User: My target, from bacterial RNA polymerase sigma-70 factor, is: MNKQITFIDIVKRHRGILYKVITMYCTNDDDKKDLEQEILIQIWKSLSSYNDSYAITTWLYRISMNVAISHYRKTFKKKVTLYD
My starting design, a 75-residue minibinder, is: MSYKEYYKKAKSLLKKASKETKEEYQDLFNSLEDRLKSFEKKKYSKGRAEEKKKMFKTLFKQLGEKIEEKEKELQ

Predicted structure:
Amino acid sequence: MNKQITFIDIVKRHRGILYKVITMYCTNDDDKKDLEQEILIQIWKSLSSYNDSYAITTWLYRISMNVAISHYRKTFKKKVTLYD
Amino acid sequence: MSYKEYYKKAKSLLKKASKETKEEYQDLFNSLEDRLKSFEKKKYSKGRAEEKKKMFKTLFKQLGEKIEEKEKELQ
């Protein structure tokens, strides 16, 4: 087996990491689906830059957290604006 | 080749596949099909839609390749 990991391998084997992060930041099912797709897009775009100096699970966690925090800040900002 | 053509190819490959291959890949295919249908129901900016189409193209292309590899190993 080569060291190379494909995008489909990540979706098949490692989605649990994404779901753990998603549930920290979302409770609504539609919002969870939106956040999941944003995380998947970022992983897909970044996969060519992954290297063996990090464990794949650590790398996936970092991307997932960065996306989720950004998404949360946008959602929180909209809620504050609506009350203002 | 479009993401829709890769989707149809992966669906056809899985339909024709052995029971063992279906047991390994059917749940993954169903999950990806659900995400694709969800994408197709929503409206996105032109740039965002193209980005998601490329992602789905990659997913279904790679899934089809995995199914073909499994079937070759079983023969």
Where do they meet?

Expert: The binder's second and third helices, and the loop between them, lie against a mostly helical face of the target. That face offers hydrophobic F7, I8, L40, I41 and W44, polar Q37, acidic D9, D34, E36 and E38, and basic K12, R15 and K45. All structures and outcomes here are computed predictions, untested by experiment.

User: Is the Y44T variant predicted to bind more tightly or more loosely than the start?

Expert: Neither. The binder's loop residue Y44 only grazes the target's Q37, and threonine makes no lasting contact, so there seems little to lose. The start remains the best design so far.

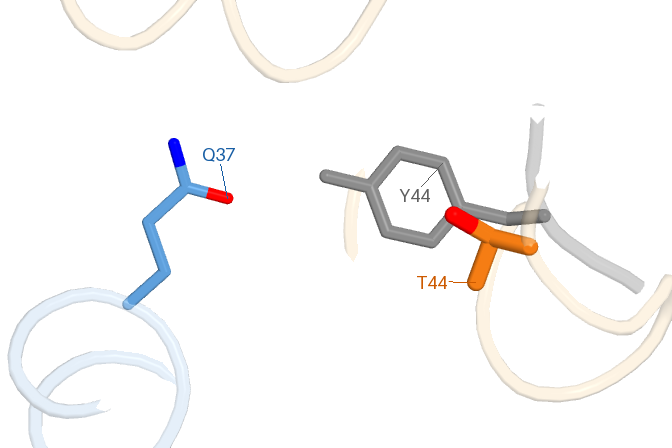
Y44T near the target's Q37, with the old side chain gray, the new one orange and target residues blue. In every panel, a dashed line is a polar contact in that particular model; only those that persist from model to model count as bonds in the text.

User: Are K42R, K52R and T58I together likely to reinforce the interaction?

Expert: Yes, it is likely reinforced. In helix 3, R52 keeps the lysine's contacts with the target's Q37 and I41 and adds salt bridges to D34 and E38. I58 gives up threonine's hydrogen bond to the target's W44 but still lies against that ring and F7, a fitting place for a hydrophobic side chain. In the loop, R42 trades a salt bridge to the target's D34 for a hydrogen bond to the D30 backbone. No single replacement can take the credit, and all three carry forward in the best design so far.

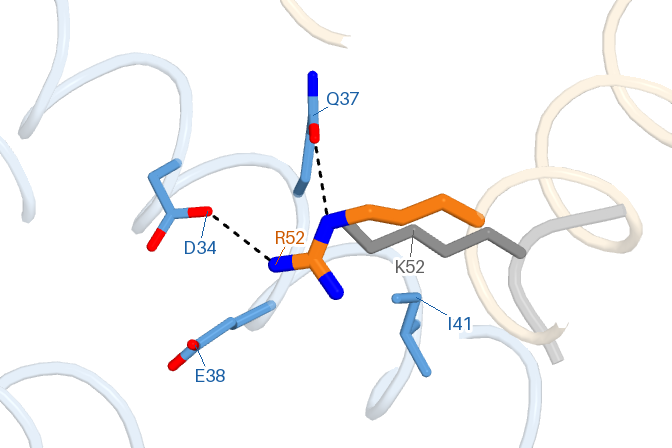
K52R with the target's D34, Q37, E38 and I41.

User: What does M55K do to predicted affinity?

Expert: It lowers it sharply, leaving no reliable binding pose. The binder's M55 nestles among the target's F7, Q37, L40 and I41. Lysine would bring a charge into that largely hydrophobic patch, probably at a high cost in lost hydration.

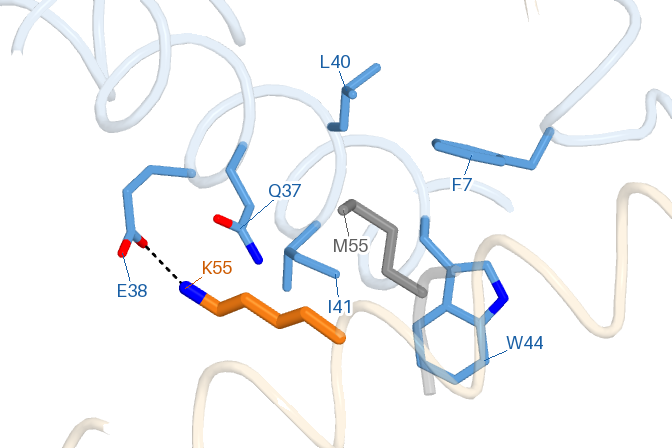
M55K with the target's F7, Q37, E38, L40, I41 and W44.

User: Predicted gain, loss or no change from R52E?

Expert: A large loss. Glutamate still touches the target's Q37 and I41, but the salt bridges to D34 and E38 disappear. Placing a negative charge beside those acids probably adds repulsion too.

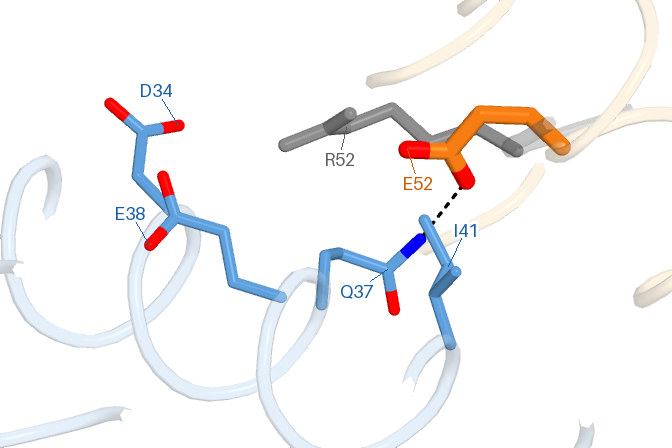
R52E with the target's D34, Q37, E38 and I41.

User: Is Q62N expected to be deleterious to binding?

Expert: Yes. From helix 3, Q62 hydrogen-bonds to the target's backbone at F7 and I8. Asparagine still touches I8 but loses those bonds, presumably because it is one carbon too short. The binder's I58 also loses contact with the target's F7, and L63 with I8.

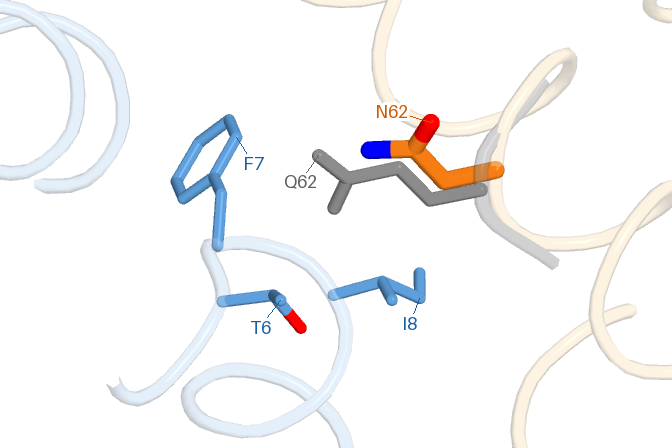
Q62N with the target's T6, F7 and I8.

User: With R35S, R48K and R52L, is modelled binding tighter or looser than in the best design so far?

Expert: Neither, so they are not kept. In helix 2, S35 replaces a salt bridge to the target's E36 with a hydrogen bond, while K48 stays at the fringe near E38. L52 loses the salt bridges but still leans on the target's Q37 and I41. Unless the other replacements compensate, this suggests that avoiding a negative charge at 52 matters more than keeping a positive one.

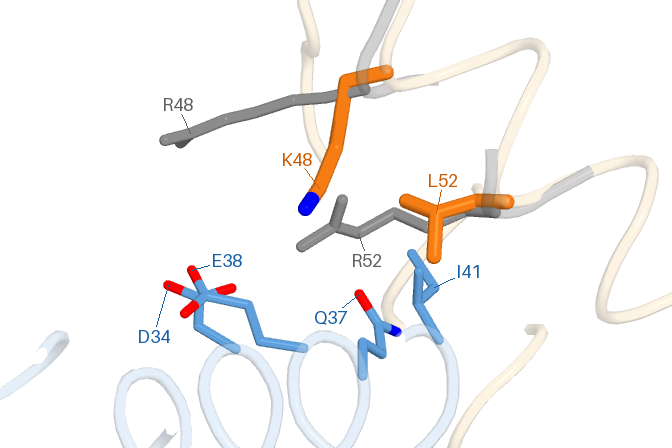
R52L and R48K with the target's D34, Q37, E38 and I41.

User: Is R48M likely to reinforce the interaction?

Expert: No, it is likely left as is. In the best design so far, R48 only brushes the target's E38, and methionine finds no regular partner. This helix 3 position appears to contribute little.

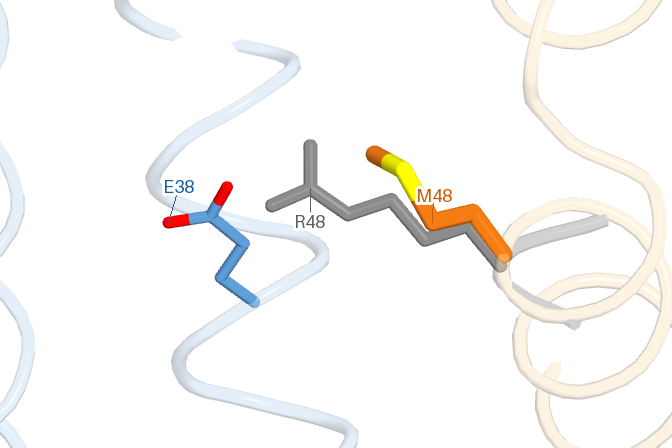
R48M near the target's E38.

User: What do Y25Q, I58L and L59Y do to computed affinity?

Expert: They lower it greatly, and no dependable pose emerges. Beforehand, the binder's Y25 rests on the target's K12, I58 on F7 and W44, and L59 on F7, I8 and V11. A bulky, polar-tipped tyrosine may fit badly in L59's hydrophobic space, but the three effects cannot be separated.

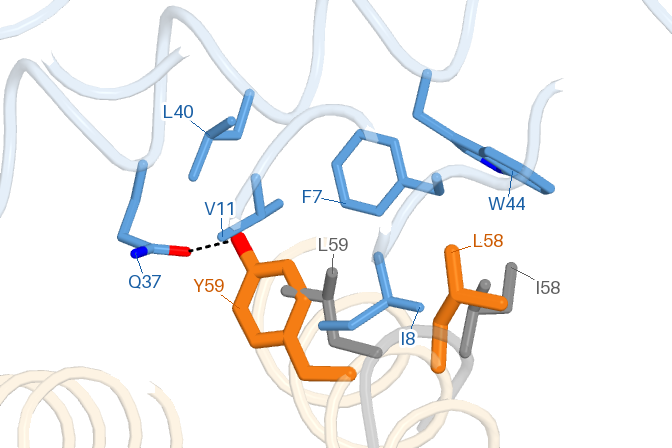
L59Y and I58L with the target's F7, I8, V11, L40 and W44.

User: Gain, loss or no change in the prediction for L28F, L63R and K66D?

Expert: A large loss, with the binder's placement left uncertain. All three original residues touch the target's I8, and K66 also pairs with its D9. R63 would put a charge against a hydrophobic side chain, and D66 would set acid against acid. Either could hurt, though neither is tested alone.

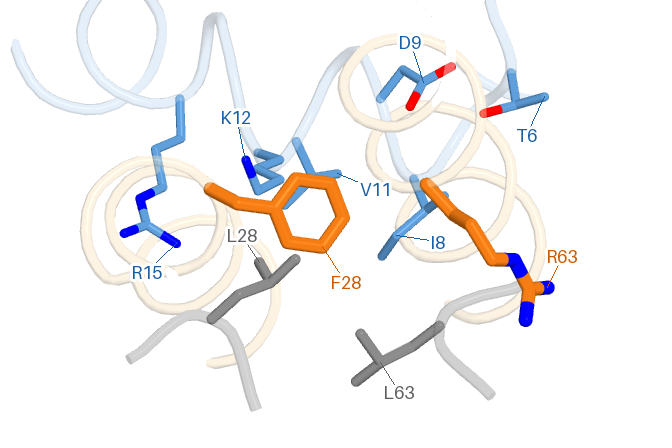
L28F and L63R, with the variant laid onto the earlier design's pose, near the target's I8, D9, V11 and K12.

User: Are R42E, M55L and L59F predicted to be deleterious?

Expert: Yes, severely, and the complex has no trustworthy arrangement. E42 would bring an acid to where R42 bonds to the backbone of the target's acidic D30. L55 and F59 would reshape the surface covering the target's F7 and its neighbours. Repulsion and crowding are both plausible causes.

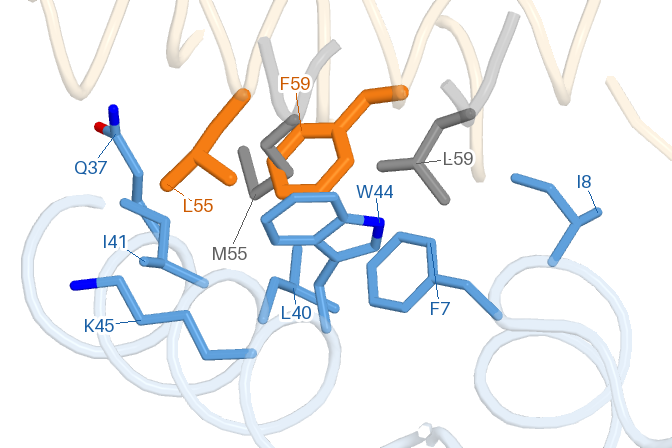
M55L and L59F with the target's F7, I8, L40, I41 and W44.

User: Is the I58M variant a tighter or looser binder in the prediction?

Expert: Neither. M58 keeps contact with the target's F7 and lets go of W44, which the binder's M55 now touches. The aromatic patch stays covered, which may explain the tolerance. I58 stays.

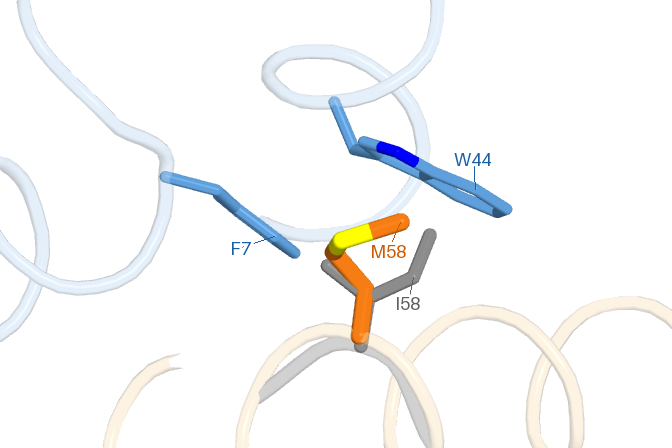
I58M with the target's F7 and W44.

User: Is S38D likely to strengthen the interaction?

Expert: No, it probably leaves it unchanged. In helix 2, S38 just reaches the target's K33. Aspartate sits more closely against that lysine but also near the like-charged D30, so benefit and cost may cancel.

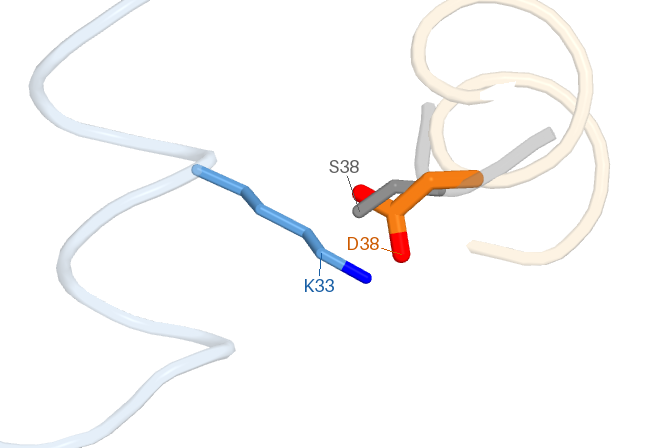
S38D beside the target's K33.

User: How does predicted affinity respond to D34K, R35K and R42K?

Expert: It holds steady. The binder's D34 loses its salt bridge to the target's K33 on becoming lysine. K35 keeps the bridge to the target's E36, loses a hydrogen bond to Y19 and touches L40, while K42 pairs with the target's D34. These charge pairs seem open to rearrangement, and none of the replacements is kept.

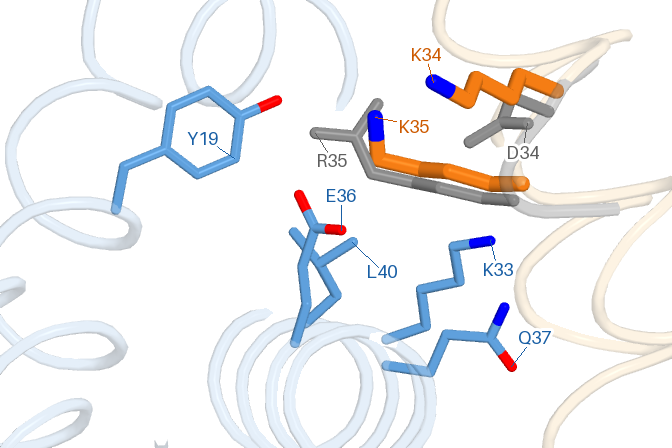
R35K and D34K with the target's Y19, K33, E36, Q37 and L40.

User: Expected gain, loss or no change from A10V?

Expert: No change. This position is in the binder's first helix, where neither alanine nor valine engages the target.

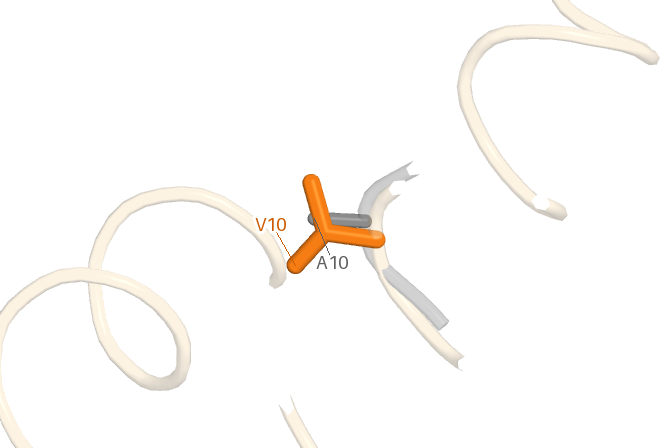
A10V, with no target residue close enough to be drawn.

User: Is R35T deleterious to modelled binding?

Expert: No, it is advantageous. Arginine's salt bridge to the target's E36 and hydrogen bond to Y19 go. Threonine instead hydrogen-bonds to E36, fits against E36 and Q37, and keeps the backbone hydrogen bond to Q37. The binder's S31 now bonds to the target's Y19, and L28 reaches R15. A compact residue may let helix 2 settle better, and since serine brought no gain in its combination, threonine's methyl group may matter. R35T joins the best design so far.

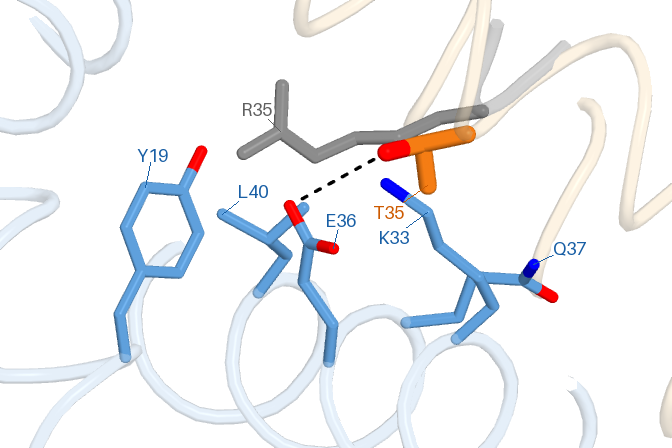
R35T with the target's Y19, K33, E36, Q37 and L40.

User: Do L28F, F39Y and M55L make a tighter or looser predicted binder than that design?

Expert: Neither, so they are left out. F28 keeps leucine's contacts with the target's I8, K12 and R15 and adds V11. Y39, like phenylalanine, only skims the target's Q37. L55 loses W44 but still covers the target's F7, Q37, L40 and I41. Since L28F and M55L are tolerated here, suspicion for the earlier large losses shifts toward their companion replacements, although the background now differs.

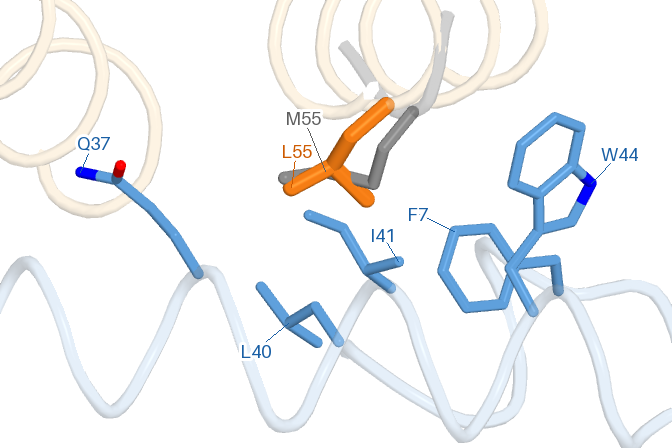
M55L with the target's F7, Q37, L40, I41 and W44.

User: Are S31V, T35E and Q62H likely to reinforce the interaction?

Expert: No, it is likely badly undermined. The pose shifts, and none of the new residues holds a contact. Gone are the binder's hydrogen bonds from S31 to the target's Y19, from T35 to E36 and Q37, and from Q62 to the F7 and I8 backbone. E35 may also be repelled by the target's E36, but the blame cannot be divided.

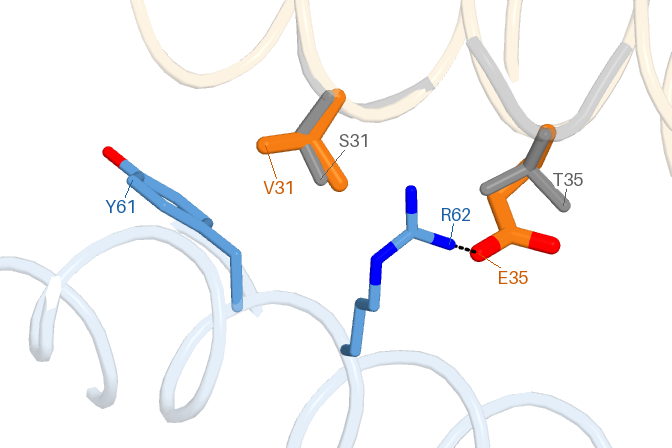
T35E and S31V, with the old binder laid onto the new pose, near the target's Y61 and R62.

User: Which design comes out best, and what does this target want?

Expert: The best carries R35T, K42R, K52R and T58I, and is predicted to bind far better than the start, with a confidently modelled interface.

Its sequence is: MSYKEYYKKAKSLLKKASKETKEEYQDLFNSLEDTLKSFEKRKYSKGRAEERKKMFKILFKQLGEKIEEKEKELQ

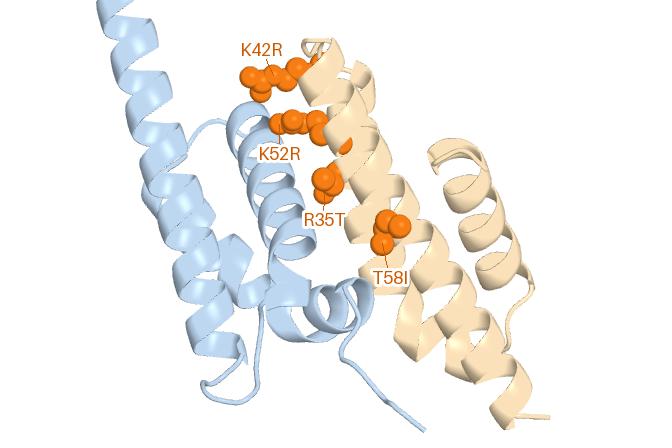
The whole final complex, with the target pale blue, the binder pale orange and side chains that differ from the start as orange spheres.

The predictions favor a hydrophobic surface over the target's F7, I8, L40, I41 and W44. On the binder, that means methionine or leucine at 55, isoleucine or methionine at 58, and leucine or phenylalanine at 28. Leucine looks safest at 59 and 63, though alternatives appear only in combinations.

Around that core, they favor glutamine at 62 to reach the target's backbone, threonine at 35 against its E36 and Q37, and arginine at 52 facing its D34 and E38, with leucine there tolerated in one combination. Binder positions 10, 38, 44 and 48 appear forgiving.

They argue most clearly against lysine at 55, glutamate at 52 and a shortened side chain at 62. With less certainty, they also disfavor aromatic rings at 59, a charge at 63, and acids at 35, 42 or 66, where the target is already acidic.